# Side-chain replacements in an antibody Fv modelled against a Methylocystaceae surface antigen domain-containing protein

The starting design is an antibody Fv modelled across a helix, several strands and adjoining loops of its target, a surface antigen domain-containing protein from Methylocystaceae.

Target sequence: MASLLLALPLAACNSSAPPPVAAVAAAPEPPAPGVVGGGVGRELDEKDKAVAIAAQQEAVSSGSVKSWKGGHGAYGFITPGPETAGAGCRDYTHKIFINGRPQEGKGQACKSGDGWRVTS

Starting Fv: VH: QVQLVQSGAEVKKPGASVKVSCKGSGYRFTGHSMHWVRQAPGQRLEWIGEIYPLFSYTKYNQKFKGRVTLTVDISASTAYMELSSLRSEDTAVYYCARERKEGYDAIGFDIWGQGTLVTVSS VL: DVVMTQSPLSLPVTPGEPASISCRSSQSLLDFNGYSLLNWYLQKPGQSPQLLIYGASNRASGVPDRFSGSGSGTDFTLKISRVEAEDVGVYYCMQSLYSPDTFGQGTKVEIK

Modelled complex:
Amino acid sequence: MASLLLALPLAACNSSAPPPVAAVAAAPEPPAPGVVGGGVGRELDEKDKAVAIAAQQEAVSSGSVKSWKGGHGAYGFITPGPETAGAGCRDYTHKIFINGRPQEGKGQACKSGDGWRVTS
Amino acid sequence: QVQLVQSGAEVKKPGASVKVSCKGSGYRFTGHSMHWVRQAPGQRLEWIGEIYPLFSYTKYNQKFKGRVTLTVDISASTAYMELSSLRSEDTAVYYCARERKEGYDAIGFDIWGQGTLVTVSS
Amino acid sequence: DVVMTQSPLSLPVTPGEPASISCRSSQSLLDFNGYSLLNWYLQKPGQSPQLLIYGASNRASGVPDRFSGSGSGTDFTLKISRVEAEDVGVYYCMQSLYSPDTFGQGTKVEIK
């Protein structure tokens, strides 16, 4: 679209020589819901689901355990597993606590271009 | 080294808005959440809200409903807090604080900015 | 909102002696993992708060072992086994299990 935006001092009158700007990075695509899209965390509200899903993607991308908390006594942890030999995928486990009751699901993430992506 | 550096002090009239910035460095900005906390003179710390930068998911203290907006600029590793319709009781030091999202140990707010004094006076 | 109540609110101490600060929450902070989302912060004069204790009992990186936290559910305690001059400031407990996150009133520790 217009590459004209937008913290640069532009000549106010016209567009004859736009300054060079770095391409604006596209917003990240929303992460796949993974196990949260199944039955685990079904009772989370939409904001808490979004936080939980984002944490899943962050864990598989970093290879580190990640945590999240919601607003109503819900929280969780995602533990990424090792890469499955030859497949370019790894399992992850998402344990969620809601009102003191644990739920757990196992999903999968696979390599995609520039990193790991949750696939289930 | 991990640090959070905030914008400088502001003096505002009632009814105005203020936007405080918080630049993070030394860590992966999108991998953690950012909180905003304020402290009026002689008062306790008061939580304002949280933003998770990767998808701009926000949570707000309902006390500030409709007056506070948290945003981020990922490319600049900077978080912003905007507070509108300022009142004299909004005079406070405003802090940003990182919540580390790594490990099983829910570590709390491990890195704090230096604080930004916002004074609201007529 | 979860109300956090600290006592005492003012705690004058003699260097070398112990200090103890109580924090009570209006709702239980216990979870099934046995991990209370209760943190302690110290705000030294003129400084930003700094994390001392997380999860009720775990010392943050770089925090001396004279600081210890205990408790669960609704009752929590911060202890300083031997107070040093650099420990002066205001101590806050904070819960982060229920939104909004809420802080106690603060306990001002000062040298008498």
């Amino acid at each position: 679209m217009a590459s004209l935006l937008l913290a640069l001092p532009l000549a106010a009158c016209n567009s004859s020589a736009p300054p060079p700007v770095a391409a604006v990075a596209a917003a990240p695509e929303p992460p796949a819901p993974g196990v949260v899209g199944g039955g685990v965390g079904r009772e989370l509200d939409e904001k808490d689901k979004a936080v939980a899903i984002a944490a899943q993607q962050e864990a598989v991308s970093s290879g580190s355990v990640k945590s999240w908390k919601g607003g109503h006594g819900a929280y969780g942890f995602i533990t990424p597993g090792p890469e499955t030999a030859g497949a370019g995928c790894r399992d992850y486990t998402h344990k969620i606590f809601i009102n003191g009751r644990p739920q757990e699901g196992k999903g999968q993430a696979c390599k995609s271009g520039d990193g790991w992506r949750v696939t289930s | 080294q991990v640090q959070l550096v905030q914008s400088g002090a502001e003096v505002k009239k009632p009814g105005a808005s203020v936007k405080v910035s918080c630049k993070g460095s030394g860590y992966r900005f999108t991998g953690h959440s950012m909180h905003w906390v304020r402290q009026a003179p002689g008062q306790r710390l008061e939580w304002i809200g949280e933003i998770y930068p990767l998808f701009s998911y926000t949570k707000y203290n309902q006390k500030f409903k409709g007056r506070v907006t948290l945003t981020v600029d990922i490319s600049a590793s900077t978080a912003y807090m905007e507070l509108s319709s300022l009142r004299s009781e909004d005079t406070a030091v405003y802090y940003c604080a990182r919540e580390r999202k790594e490990g099983y140990d829910a570590i709390g707010f491990d890195i704090w900015g230096q604080g930004t004094l916002v004074t609201v006076s007529s | 909102d979860v109300v956090m109540t600290q006592s005492p609110l003012s705690l004058p101490v003699t260097p070398g002696e112990p200090a103890s600060i109580s924090c009570r929450s209006s709702q239980s902070l216990l979870d099934f993992n046995g991990y209370s989302l209760l943190n302690w912060y110290l705000q030294k004069p003129g400084q930003s708060p700094q994390l001392l204790i997380y999860g009720a009992s775990n010392r943050a990186s770089g925090v001396p072992d004279r600081f210890s936290g205990s408790g669960s559910g609704t009752d929590f305690t911060l202890k300083i086994s031997r107070v040093e001059a650099e420990d002066v400031g205001v101590y806050y407990c904070m819960q982060s299990l229920y939104s909004p996150d809420t802080f106690g009133q603060g306990t001002k520790v000062e040298i008498k």

All structures are computed, and each effect reflects a prediction of interface quality rather than a measurement. Numbering is sequential along each chain and follows no antibody scheme.

CDR-H2 lies against the target helix at Ala50, Val51 and Ala54, while CDR-H3 makes backbone hydrogen bonds with the target strand at Val65 and Ser67. CDR-L1 covers target Tyr75 and Phe97, and CDR-L3 follows the target loop from Gly71 to Gly73. Acidic residues from both antibody chains surround target Lys69.

## The strand bearing target Lys69

In step 1, binding after light-chain S96D is predicted to be far worse than that of the starting design, the current lead. Light-chain Ser96, in CDR-L3, rests against target Lys69. Aspartate might seem a natural partner for lysine, but the variant cannot be placed reliably on the target. Another carboxylate may be repelled by those already nearby, and serine is kept.

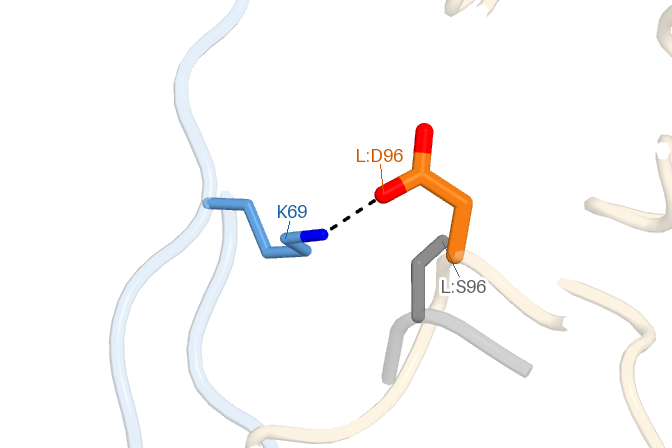
Light-chain S96D beside target Lys69, with the old side chain in gray, the new one in orange and the target in blue. Dashes in these pictures mark polar contacts in a single prediction; the text counts only contacts that most of the models share.

In step 2, the Fv bearing heavy-chain G103T is expected to hold the target far more weakly than the current lead. Heavy-chain Gly103, in CDR-H3, pairs its backbone with that of target Val65, whereas the threonine variant has no dependable binding arrangement. A branched side chain may crowd the strand or disfavor a backbone shape open to glycine, which stays.

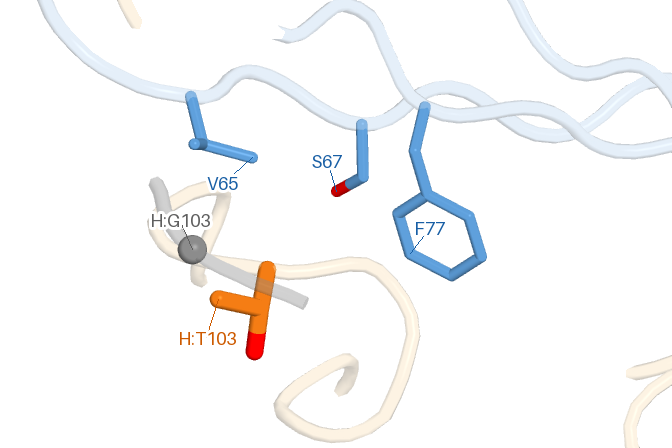
Heavy-chain G103T laid onto the earlier design's pose, with target Val65, Ser67 and Phe77.

Step 3 builds heavy-chain E99T from the current lead, and the variant is predicted to be much the weaker binder. Heavy-chain Glu99, in CDR-H3, forms a salt bridge with target Lys69. Threonine is shorter and uncharged, and the variant's placement is uncertain. Loss of the charge pair is the likely cause, and glutamate is retained.

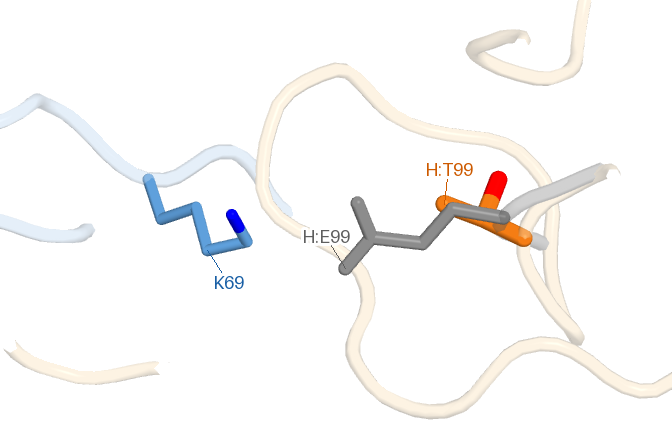
Heavy-chain E99T superimposed on the earlier design's pose, with target Lys69.

## The target helix and target Tyr75

In step 4, modelled binding after heavy-chain F55R falls far below that of the current lead. Heavy-chain Phe55, in CDR-H2, lies on target Pro31 and Ala54, while arginine yields no well-defined complex. This nonpolar patch probably offers little compensation for burying a charge. The replacement is dropped.

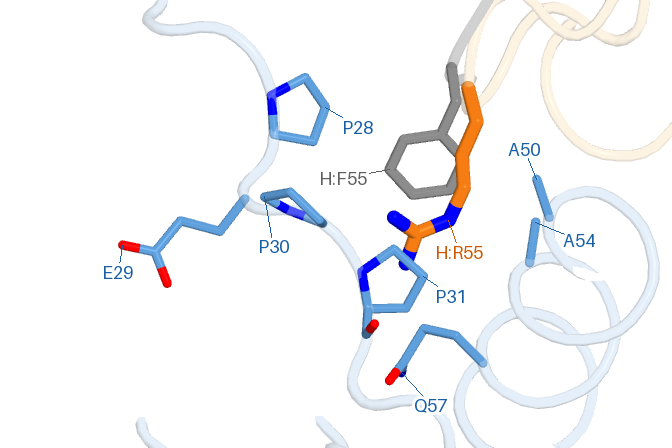
Heavy-chain F55R laid onto the earlier design's pose, with target residues including Pro28, Pro31 and Ala54.

In step 5, the Fv bearing light-chain D31I is predicted to bind far better than the current lead. Light-chain Asp31, in CDR-L1, touches target Tyr75 and hydrogen-bonds to it. Isoleucine keeps only the packing, which suggests that a nonpolar neighbor suits this ring better than a carboxylate that must shed water.

Elsewhere, heavy-chain Lys59 exchanges its proximity to target Lys69 for a salt bridge with target Asp48, and the backbones of heavy-chain Lys101 and Gly103 gain hydrogen bonds to target Ser67. These shifts may also contribute, although some light-chain packing is lost. The variant becomes the current lead.

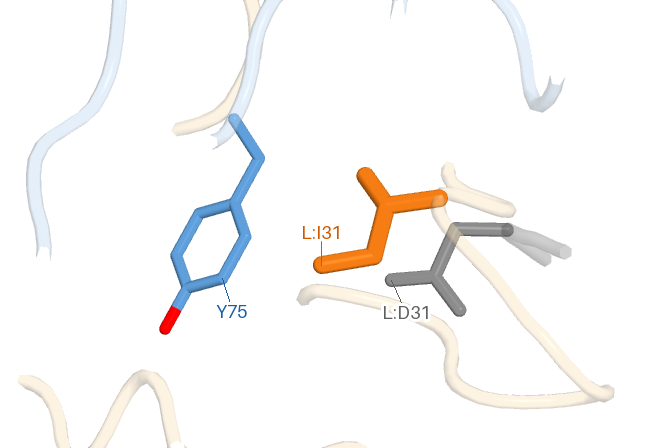
Light-chain D31I beside target Tyr75.

## CDR-H3 against the target strands

Step 6 introduces heavy-chain G103R into the current lead, giving a far weaker predicted binder. Arginine preserves the backbone hydrogen bond to target Ser67 but loses the pairing with target Val65. Neighboring CDR-H3 hydrogen bonds and the salt bridge to target Asp48 also disappear. As with threonine, a side chain here seems to disturb the fit of the loop, and glycine stays.

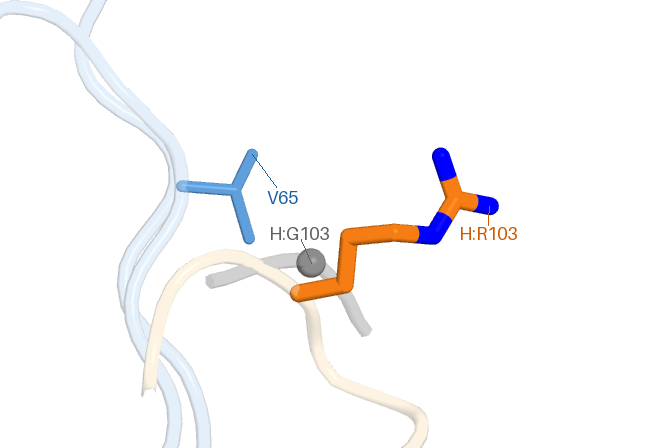
Heavy-chain G103R beside target Val65.

In step 7, computed binding after heavy-chain A106F is better than that of the current lead. Heavy-chain Ala106 contacts target Tyr75 through packing and a backbone hydrogen bond. Phenylalanine instead spreads over target Ser67, Trp68, Lys69 and Phe77, plausibly filling space that a methyl group leaves empty.

Light-chain Phe32 gains a backbone hydrogen bond to target Tyr75 and contact with target Phe77. The added packing appears to outweigh the backbone hydrogen bonds lost by heavy-chain Gly31 and Lys101. This replacement is carried forward.

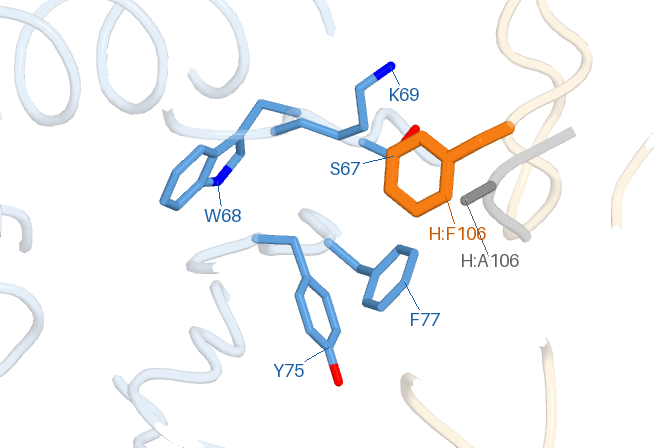
Heavy-chain A106F among target Ser67, Trp68, Lys69, Tyr75 and Phe77.

In step 8, the Fv bearing heavy-chain F106E is expected to bind far less well than the current lead. Glutamate forms a salt bridge with target Lys69 but gives up the ring's contacts with target Ser67, Trp68 and Phe77. Heavy-chain Lys101 regains its backbone hydrogen bonds, yet sits near the like charge of target Lys69. A charge pair apparently cannot substitute for broad packing here, and phenylalanine remains.

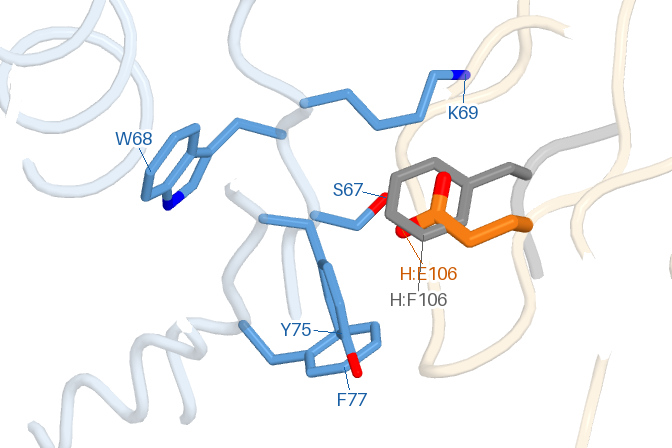
Heavy-chain F106E among target Ser67, Trp68, Lys69, Tyr75 and Phe77.

## The target prolines and target Phe77

Step 9 builds heavy-chain F55Y from the current lead, and the variant is the stronger binder in the prediction. Tyrosine covers target Pro28, Pro31 and Ala54 just as phenylalanine now does, and heavy-chain Leu54 gains contact with target Pro28. Together with the arginine result, this suggests a preference for an aromatic ring, a common partner for proline. The hydroxyl has no evident hydrogen-bond partner on the target, so the contacts explain the gain only partly. The variant becomes the current lead.

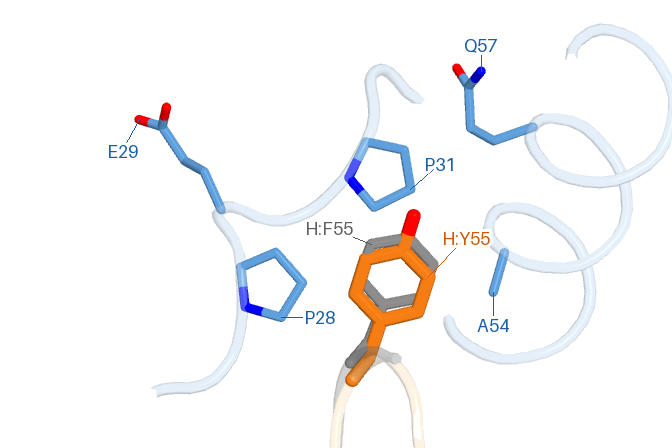
Heavy-chain F55Y with target Pro28, Glu29, Pro31, Ala54 and Gln57.

In step 10, predicted binding after heavy-chain Y104N is worse than that of the current lead. Heavy-chain Tyr104, in CDR-H3, lies against target Val65 and Phe77 and hydrogen-bonds to target Thr79. Asparagine retains only the contact with target Phe77, probably because it is too short to span these strands. Tyrosine is kept.

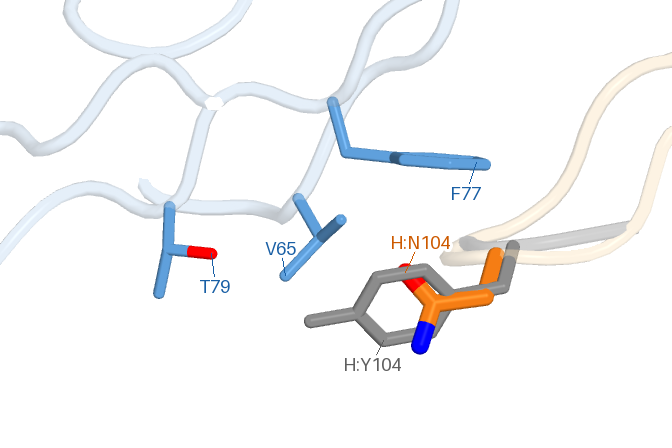
Heavy-chain Y104N with target Val65, Phe77 and Thr79.

In step 11, the Fv bearing heavy-chain L54R is expected to bind about as well as the current lead. Leucine rests on target Pro28, whereas arginine only grazes target Pro28 and Glu58. This CDR-H2 position seems peripheral enough to accept a charge without benefiting from it. Leucine stays.

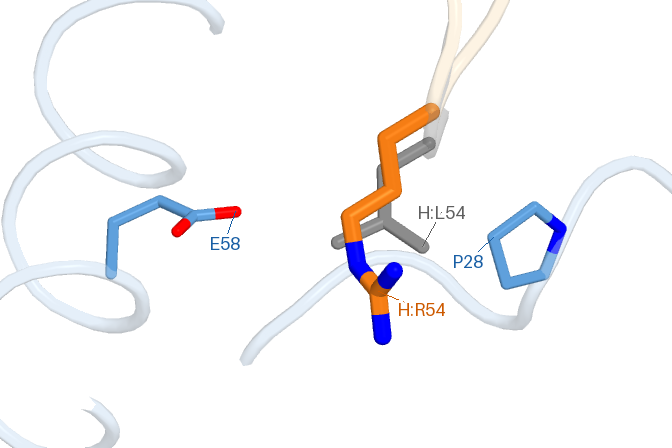
Heavy-chain L54R with target Pro28 and Glu58.

Step 12 places heavy-chain D105L in the current lead, making it neither clearly stronger nor weaker in modelled binding. Heavy-chain Asp105 has no persistent target contact, and leucine merely brushes target Ser67. Although both neighbors in CDR-H3 engage the target, this side chain probably points away. Aspartate is retained.

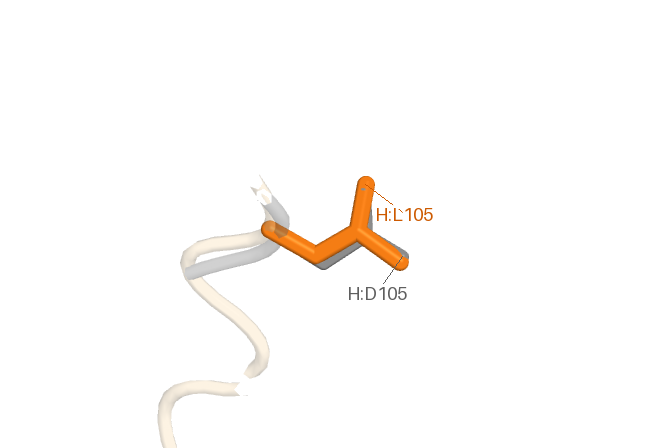
Heavy-chain D105L, with no target residue close enough to be drawn.

## Aromatic side chains of CDR-L1 and CDR-H2

In step 13, binding after light-chain F32P is predicted to be far worse than that of the current lead. Light-chain Phe32 lies against target Phe77 and Phe97, and its backbone hydrogen-bonds to target Tyr75. Proline touches target Tyr75 and Phe97 but loses both that bond and the contact with target Phe77. Its smaller surface, missing amide hydrogen and constrained backbone could each contribute. Phenylalanine remains.

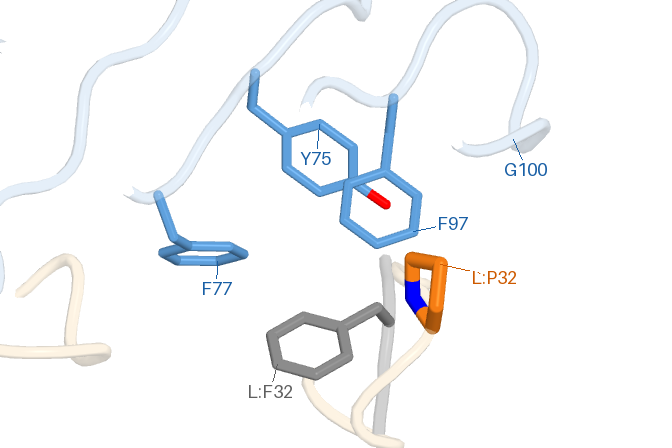
Light-chain F32P with target Tyr75, Phe77, Phe97 and Gly100.

In step 14, the Fv bearing heavy-chain Y57L is computed to hold the target about as well as the current lead. Tyrosine contacts target Ala50, while leucine reaches target Ala50 and Val51. Elsewhere, heavy-chain Lys101 loses its packing against target Ser67. Nonpolar contact with this part of the helix appears sufficient without a ring, but the replacement is not carried forward.

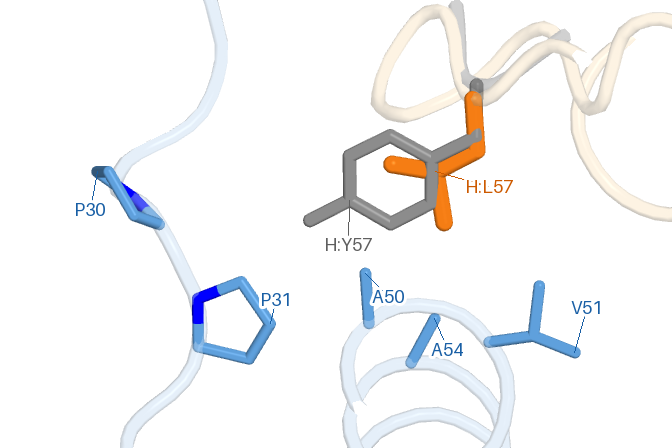
Heavy-chain Y57L with target Pro30, Pro31, Ala50, Val51 and Ala54.

## The interface as a whole

The best design is the step 9 variant, which combines light-chain D31I with heavy-chain A106F and F55Y. Its predicted binding is far better than that of the starting design, and its interface is modelled with confidence.

Final Fv: VH: QVQLVQSGAEVKKPGASVKVSCKGSGYRFTGHSMHWVRQAPGQRLEWIGEIYPLYSYTKYNQKFKGRVTLTVDISASTAYMELSSLRSEDTAVYYCARERKEGYDFIGFDIWGQGTLVTVSS VL: DVVMTQSPLSLPVTPGEPASISCRSSQSLLIFNGYSLLNWYLQKPGQSPQLLIYGASNRASGVPDRFSGSGSGTDFTLKISRVEAEDVGVYYCMQSLYSPDTFGQGTKVEIK

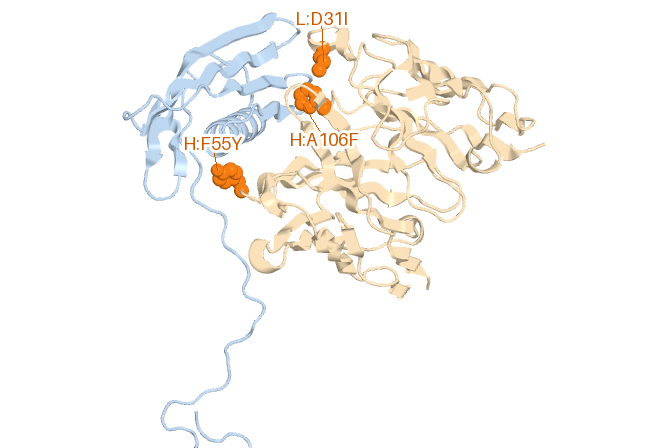
The final complex, with the target in pale blue, the Fv in pale orange and the side chains that differ from the start as orange spheres.

The predictions favor nonpolar cover for the target's strands: isoleucine at light-chain 31 against target Tyr75, phenylalanine at light-chain 32 against target Phe77 and Phe97, and phenylalanine at heavy-chain 106 over target Ser67 to Lys69. They favor tyrosine at heavy-chain 104, reaching target Val65 and Thr79, and at heavy-chain 55, against the target prolines and helix. Glycine is preferred at heavy-chain 103, while target Lys69 is best served by heavy-chain Glu99 and the small, neutral light-chain Ser96, which hydrogen-bonds to it in the final model.

The predictions disfavor acids at light-chain 31 and 96 or heavy-chain 106, arginine at heavy-chain 55, proline at light-chain 32, added bulk at heavy-chain 103, and short neutral side chains at heavy-chain 99 or 104. Heavy-chain positions 54, 57 and 105 tolerate the replacements tried, with little expected change in binding.